The target is a HepT-like domain-containing protein from Desulfuromonadia.

Target sequence: MTAKNIDPTERILSELVELSVLVARVEQGWTKASKSQDDFFLDSVALNLHGFYSGFERIFERISSLIDENIPEGANWHQELLNKMTLEIPGKRPAVISEDLKKNFEMYRGFRHVVRNVYTYHMKPEKIEPLVKKLPSVFTTAEKEIQAFVDFMKNRADETG

Starting binder sequence: DLEDTLEILIGHIEQLLKVIDEDDDGDPEDKELILKILRKLLKAAKKVYKIYMKNPNDPKVRKKARKAIRKLIKTIRKEMKEFFEKNQ

The predicted pose of the binder on its target:
């Protein structure tokens, strides 16, 4: 693993840009799914909803590795990682996200097994629609809170430099 | 319309590549094989997109694009279903 050109704040901001594209793709796919009898568009929406949470989880892994200097391990590591993002770590960092945002992310995290089910079961639109409807507001909130945390990261680097 | 469908298809394959690449659960040989297949399908989808965009109003081009899209979707479904059923 090279350390060249790896600015953690730039990688986080780049992930947010990629997530914004993914959110737009969900909207486009949902519109086509409602007009089509082909399950592909619904499958695409479901896969991208999984990707939405996975993208934020990668951001949290970076924060945990770089600032907390550990990454949760074991069977429950996904939940442990999300849980600790709402906690201040004295002397290291404030909370990364609010409790309200964590609650919303739990809805998407609970969807994480969807990839296997997309290709072995029919996805039901009624199980997907609530996630699609909330997605823009959840992303807007997440973007705001993560950008505020990026400001903390930049100030931390300045103090140590 | 077909431009949007092709963009969704390309994005879908790209997302599958990410999911499989990050998955540590399955047989490594099966993982490598499905990644190779998905990369070939991505290349094919991008080629269909490129050809379509050269002449998007040509009825013959549109017909070929629709046929290619249906074949790609069918192949993705078959390969991914087999992969997930084998690696359960």

Every structure here, and every gain, loss or lack of change in binding, is a computational estimate, not a measurement.

## Variant 1

In the binder, Gln15 on helix 1 rests against target Leu47, and Met80 on helix 3 against target Tyr119. Does putting valine in place of Gln15 and glycine in place of Met80 do anything to binding?

Result: Yes, predicted binding strengthens, and this becomes the parent sequence. Val15 keeps the Leu47 contact, while Gly80 only grazes Tyr119. Valine may suit the nonpolar leucine better, though either substitution could be responsible.

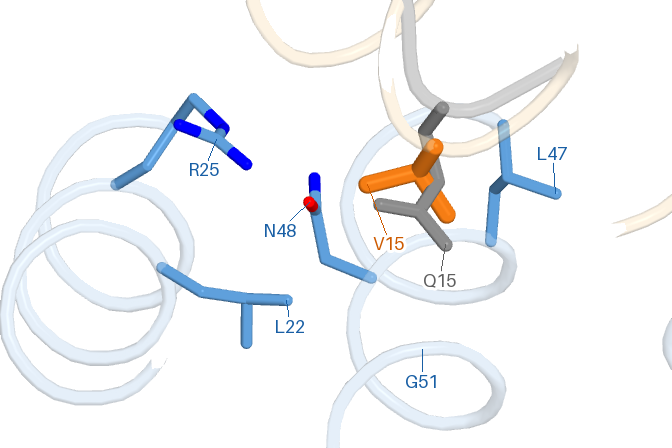
Valine in place of Gln15 near target Leu47, with the old side chain gray, the new one orange and target residues blue. Dashes in these pictures mark polar contacts in a single prediction; only those that persist from model to model count as bonds in the text.

## Variant 2

Binder Asp4 touches target Lys32, while binder His12 lies against target Phe40, Ser44 and Leu47 and hydrogen-bonds to Tyr119. What happens to complex formation with glutamine in place of Asp4 and alanine in place of His12?

Result: It is predicted to be strongly disfavoured. Gln4 hydrogen-bonds to Lys32, but Ala12 reaches only Phe40. A methyl group probably leaves this central site underfilled.

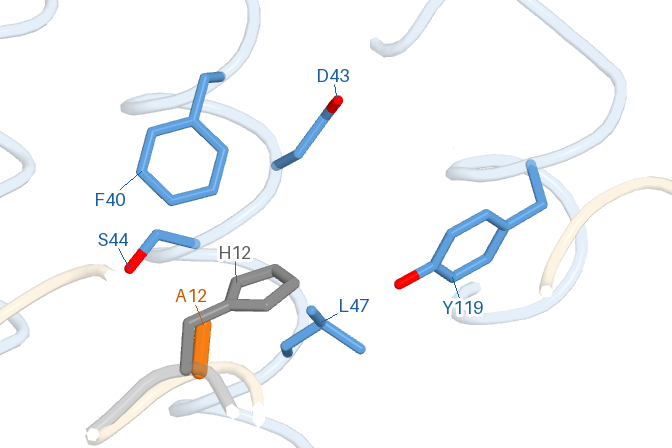
Alanine in place of His12, with target Phe40, Ser44, Leu47 and Tyr119.

## Variant 3

Binder Ile8 contacts target Gln28, Lys32 and Phe41, and Asp23, in a binder loop, pairs with target Arg116. How does the favourability of binding respond to tyrosine in place of Ile8 and glutamate in place of Asp23?

Result: It goes down in the prediction. Glu23 keeps the salt bridge, and Tyr8 spreads further, hydrogen-bonding to target Arg25 and Ser44. However, binder His12 loses its bond to Tyr119, so the larger ring may disturb its neighbours.

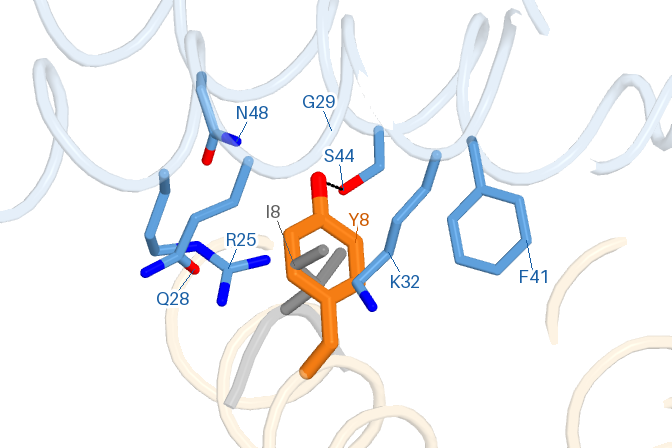
Tyrosine in place of Ile8, with target Arg25, Gln28, Lys32, Phe41 and Ser44.

## Variant 4

Besides Ile8 on target Phe41, binder Ile73 touches target Phe40, while Ile76 and Gln88 only skim the target. Take leucine in place of both Ile8 and Ile76, valine in place of Ile73 and asparagine in place of Gln88. Is the effect on affinity enhancing, neutral or detrimental?

Result: Detrimental, as modelled. Leu8 and Val73 keep the old contacts, but binder His12 leaves target Ser44, and binder Arg77 leaves target Asp38 and Phe40. Even conservative shape changes may shift the fit.

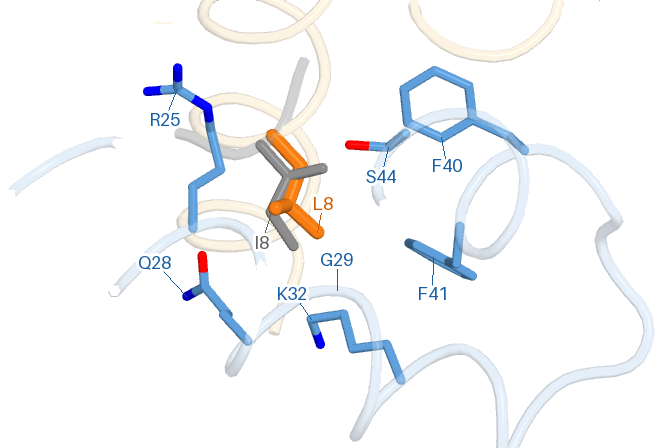
Leucine in place of Ile8, with target Arg25, Gln28, Lys32 and Phe41.

## Variant 5

Binder Arg77 forms salt bridges with target Asp38 and Asp43 and shares target Phe40 with His12. Does leucine in place of His12, with tyrosine in place of Arg77, alter binding?

Result: Yes, predicted binding weakens sharply. Tyr77 hydrogen-bonds to Asp43 and meets target Tyr119. Leu12 touches Phe40 and Leu47 but cannot hydrogen-bond, which may matter beside the hydroxyls of target Ser44 and Tyr119.

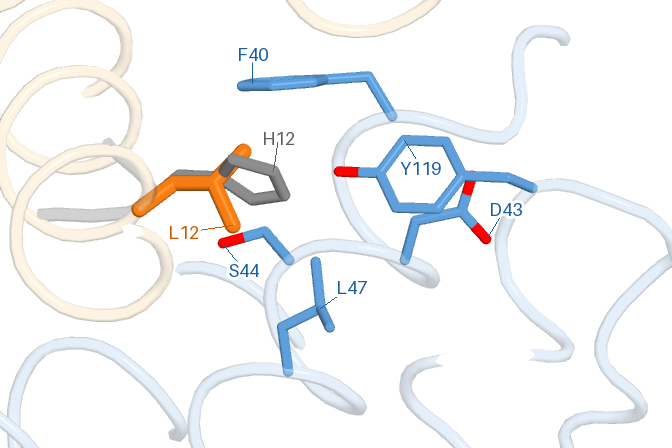
Leucine in place of His12, with target Phe40, Ser44, Leu47 and Tyr119.

## Variant 6

Binder His12 and Val15, a helical turn apart, both touch target Leu47. How does complex formation fare with threonine in place of His12 and isoleucine in place of Val15?

Result: It is predicted to be essentially unaffected, and the parent sequence stays. Thr12 gives up Leu47 and Tyr119 but hydrogen-bonds to target Ser44 and Asn48. Ile15 adds target Leu22, Asn48 and Gly51. These gains plausibly offset the losses.

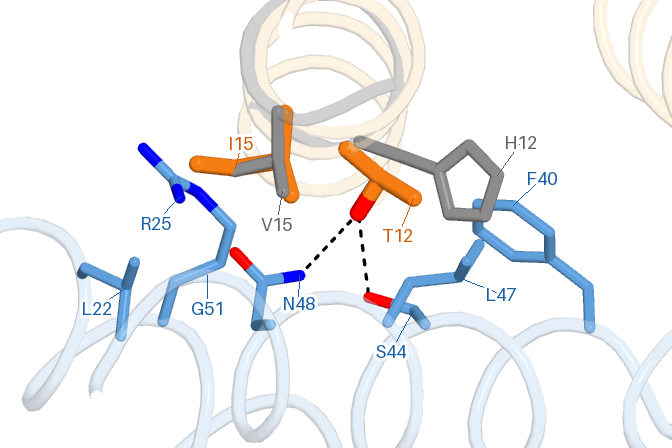
Threonine in place of His12 and isoleucine in place of Val15, with target Leu22, Ser44, Leu47 and Asn48.

## Variant 7

Binder Thr5 touches target Phe41, and binder Phe84 touches target Arg116 and Tyr119. Binder Lys18 pairs with target Glu18 but lies near target Arg58, the partner of binder Glu22. Is binding more or less favourable with aspartate in place of Thr5, glutamate in place of Lys18, asparagine in place of Glu22 and histidine in place of Phe84?

Result: Less favourable, by the prediction. Asp5 pairs with target Lys32 and the binder's new Glu18 with Arg58, but both original salt bridges vanish and His84 loses Arg116. The new charge pairs apparently fail to compensate.

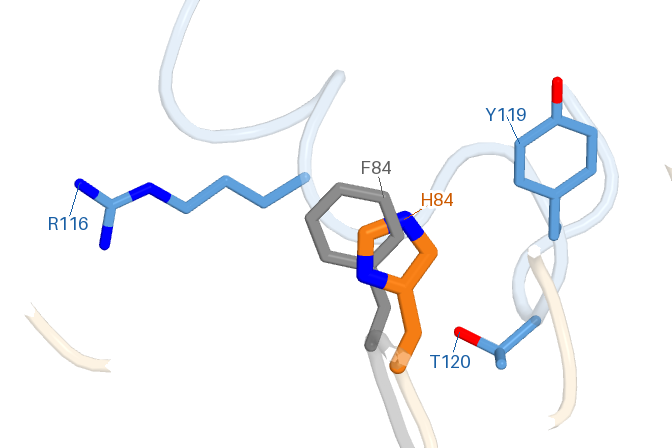
Histidine in place of Phe84, with target Arg116, Tyr119 and Thr120.

## Variant 8

Binder Glu22 pairs with target Arg58, and binder Ile76 brushes target Tyr119. How would you classify tryptophan in place of Glu22, with phenylalanine in place of Ile76?

Result: Detrimental to predicted affinity. Trp22 lies against target Ser54 and Arg58, and Phe76 reaches target Phe40. Aromatic packing may be a poor exchange for a salt bridge.

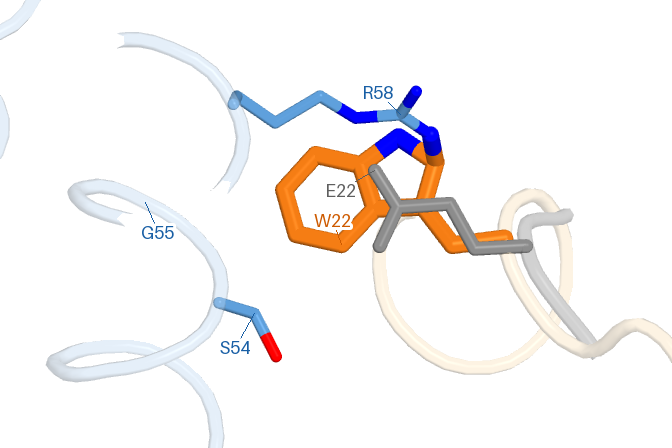
Tryptophan in place of Glu22, with target Ser54 and Arg58.

## Variant 9

Binder Ile8 spans target Gln28, Lys32 and Phe41, binder Leu9 and Arg77 touch target Phe40, and binder Gln88 skims target Arg116. Does binding change with threonine in place of Ile8, methionine in place of Leu9, lysine in place of Arg77 and glutamate in place of Gln88?

Result: Yes, it is predicted to weaken greatly. Met9 holds Phe40, but Thr8 retains only Phe41, and Lys77 leaves Phe40 while pairing with target Asp39 and Asp43. Thinner cover over this aromatic patch is a likely cause.

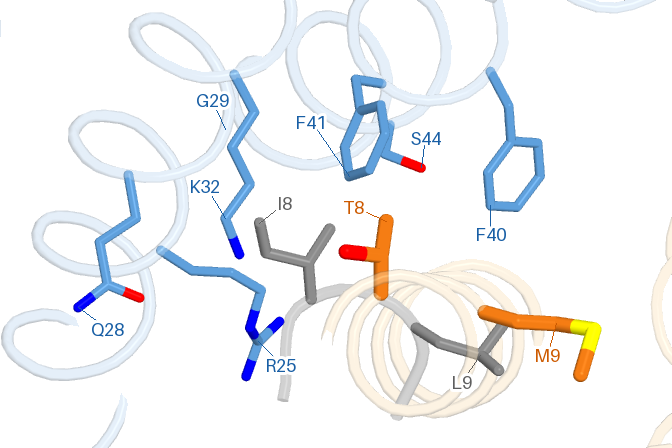
Threonine in place of Ile8 and methionine in place of Leu9, with target Gln28, Lys32, Phe40 and Phe41.

## Variant 10

Binder Asp4 touches target Lys32 and binder Val15 target Leu47, while Gly80 and Gln88 hardly reach the target. What becomes of the complex with tryptophan in place of Asp4, tyrosine in place of Val15, phenylalanine in place of Gly80 and histidine in place of Gln88?

Result: Its formation is predicted to be heavily disfavoured. No reliable bound arrangement emerges, so contacts cannot explain the loss. So many added rings may crowd the interface.

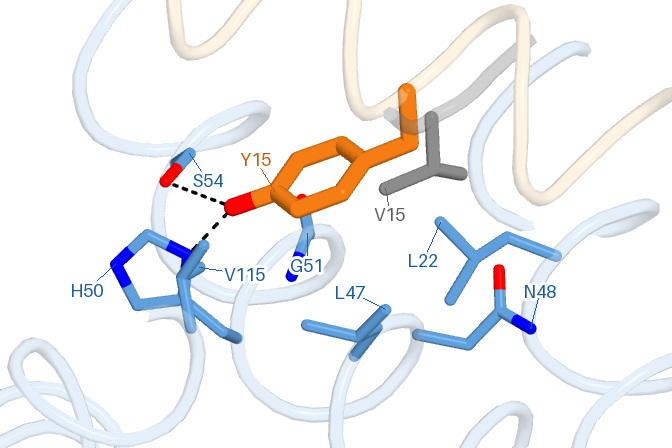
Tyrosine in place of Val15, with target Leu22, Leu47, His50 and Gly51.

## Variant 11

Binder Val15 and Glu85 both sit in helices, touching target Leu47 and Thr120 respectively. How is the thermodynamic favourability of binding affected by proline in place of each?

Result: The computed favourability falls steeply, again without a trustworthy model of the complex. Proline lacks the backbone hydrogen that helices rely on, so it probably distorts the binder.

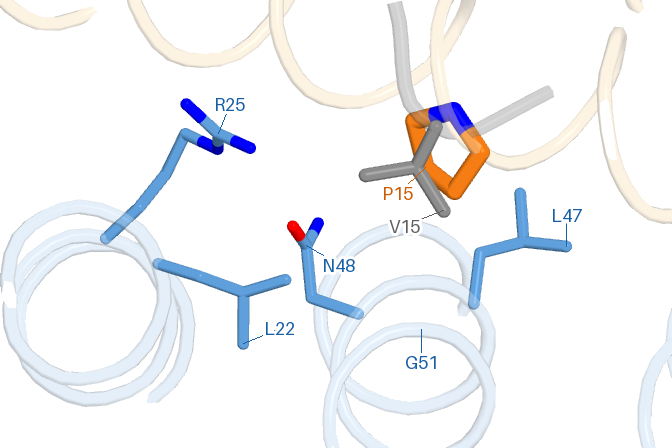
Proline in place of Val15, with target Leu22, Leu47 and Asn48.

## Variant 12

Binder His12 hydrogen-bonds to target Tyr119, and binder Phe84 rests on target Arg116 and Tyr119. Is tyrosine in place of His12, with methionine in place of Phe84, enhancing, neutral or detrimental?

Result: Detrimental to modelled affinity. Tyr12 keeps histidine's contacts and adds target Asp43, while Met84 trades Arg116 for target Val115. Binder Glu85 loses target Thr120, but the contacts offer no clear explanation.

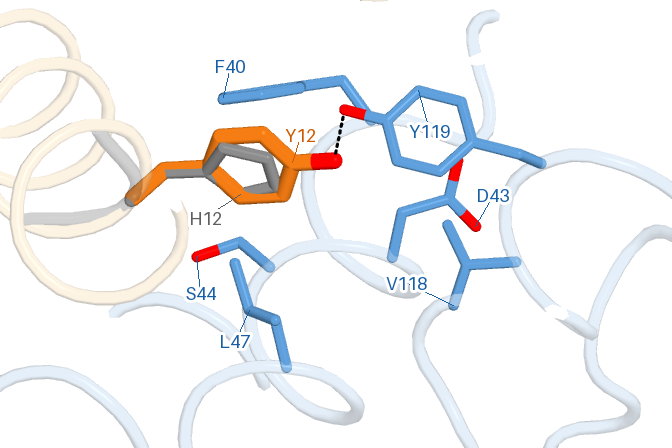
Tyrosine in place of His12, with target Phe40, Asp43, Ser44 and Tyr119.

## Variant 13

Binder Val15 sits on target Leu47, and binder Phe84 on target Arg116 and Tyr119. Does glutamine in place of Val15, with tyrosine in place of Phe84, make any difference?

Result: Yes, predicted binding weakens. Gln15 still touches Leu47, and Tyr84 exchanges Arg116 for target Val115. Together with variant 1, this suggests that position 15 prefers a nonpolar side chain, although neither variant isolates it.

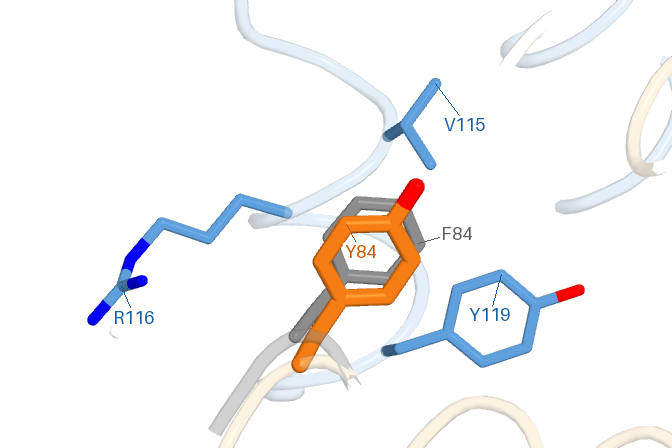
Tyrosine in place of Phe84, with target Val115, Arg116 and Tyr119.

## Variant 14

On helix 3, binder Arg77 pairs with target Asp38 and Asp43, and binder Phe84 touches target Arg116 and Tyr119. What do you expect for complex formation with tyrosine in place of Arg77 and methionine in place of Phe84?

Result: It is predicted to be favoured, giving a new parent sequence. Tyr77 contacts target Phe40 and Tyr119 and hydrogen-bonds to Asp43, Met84 keeps Arg116, and binder His12 gains a bond to target Ser44. Tyrosine seems suited to this mixed aromatic and acidic surface. Both substitutions lost earlier alongside changes to His12, which points to position 12 in those losses.

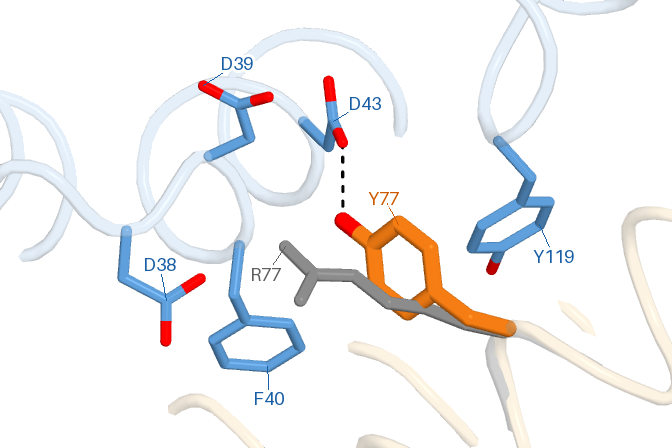
Tyrosine in place of Arg77, with target Asp38, Phe40, Asp43 and Tyr119.

## Variant 15

Binder Thr5 touches target Phe41, whereas binder Asp21 has no lasting partner. Where does the favourability of binding go with isoleucine in place of Thr5 and glutamate in place of Asp21?

Result: It stays about level in the prediction, so neither substitution is kept. Ile5 adds target Lys32, and Glu21 remains unengaged. Both positions seem peripheral.

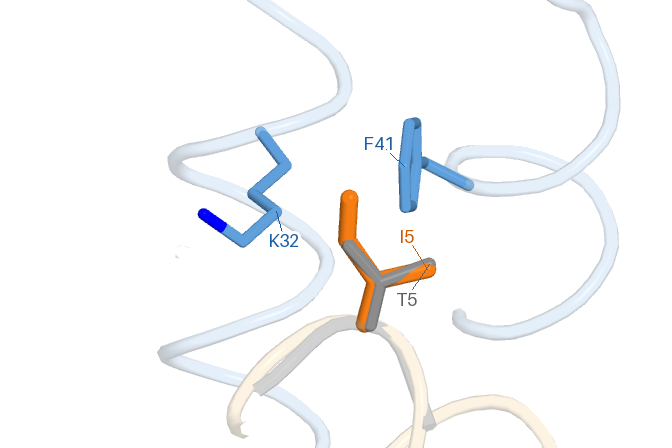
Isoleucine in place of Thr5, with target Lys32 and Phe41.

## Variant 16

Binder Val19 touches target His50, and binder Met84 target Arg116. In the binder's loop, Asp24 has no steady partner and Asp25 grazes Arg116. How would you class alanine in place of Val19, arginine in place of Asp24, glutamate in place of Asp25 and tyrosine in place of Met84?

Result: Enhancing for predicted affinity, and all four enter the parent sequence. Arg24 forms a salt bridge with target Glu61 and lies against target Trp77, while Tyr84 covers target Val115 and Arg116. Ala19 and Glu25 make only faint contact. The newly engaged loop plausibly helps, though the credit cannot be separated.

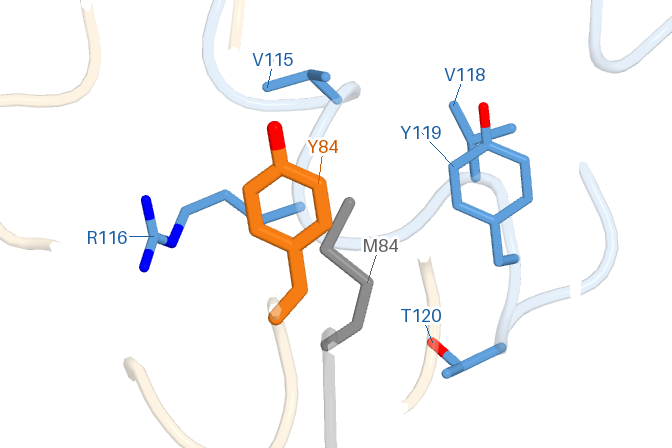
Tyrosine in place of Met84, with target Val115, Arg116 and Tyr119.

## Variant 17

Binder Glu25 skims target Arg116, and binder Tyr77 contacts target Phe40, Asp43 and Tyr119. Does aspartate in place of Glu25, with arginine in place of Tyr77, do anything to binding?

Result: Yes, it weakens in the model. Asp25 pairs with Arg116, and Arg77 with target Asp38 and Asp43. Yet binder positions 12 and 77 both lose packing against Tyr119, and binder Ile8 leaves Phe40. That packing seems worth more than the added salt bridges.

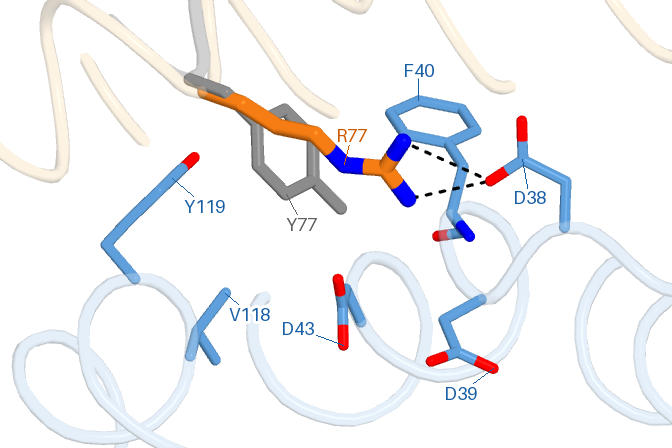
Arginine in place of Tyr77, with target Asp38, Phe40, Asp43 and Tyr119.

## Variant 18

Binder Gly80 just reaches target Tyr119, and binder Glu85 touches target Thr120. What follows for complex formation with alanine in place of Gly80 and leucine in place of Glu85?

Result: It is predicted to change little, and the parent sequence stands. Ala80 settles against Tyr119 and Leu85 keeps Thr120, suggesting some tolerance along this target loop.

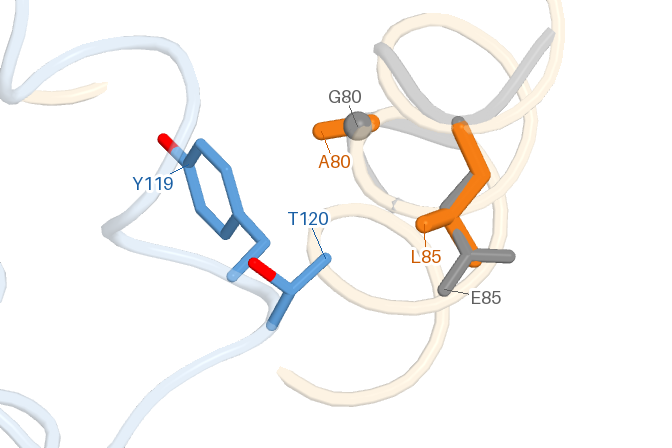
Alanine in place of Gly80 and leucine in place of Glu85, with target Tyr119 and Thr120.

## What the predictions favour

The best design is variant 16, which also inherits Val15, Gly80 and Tyr77. It is predicted to bind far better than the starting binder, with a confidently modelled interface.

Final binder sequence: DLEDTLEILIGHIEVLLKAIDEDREGDPEDKELILKILRKLLKAAKKVYKIYMKNPNDPKVRKKARKAIRKLIKTIYKEGKEFYEKNQ

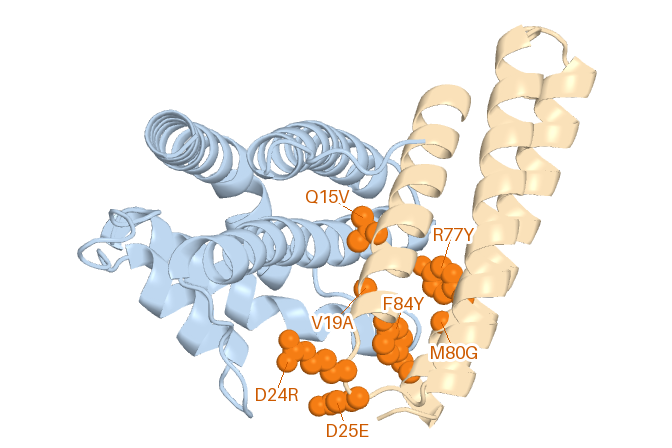
The final complex, with the target pale blue, the binder pale orange and side chains that differ from the start as orange spheres.

The predictions favour close packing around target Phe40, Phe41, Leu47 and Tyr119, although substitutions always came in groups, so single preferences are inferences. On binder helix 1, that means isoleucine at 8, histidine at 12 (or threonine, paired with Ile15) and a branched nonpolar residue at 15. On helix 3, it means tyrosine at 77 to join the target's rings and Asp43, a small residue at 80, and tyrosine at 84 over target Val115 and Arg116. Around this core, binder Glu22, Asp23 and Arg24 complement target Arg58, Arg116 and Glu61.

The models argue against helical prolines, several bulky additions at once, alanine, leucine or tyrosine at 12, removing the charge at 22, and giving up aromatic packing at 77 for salt bridges.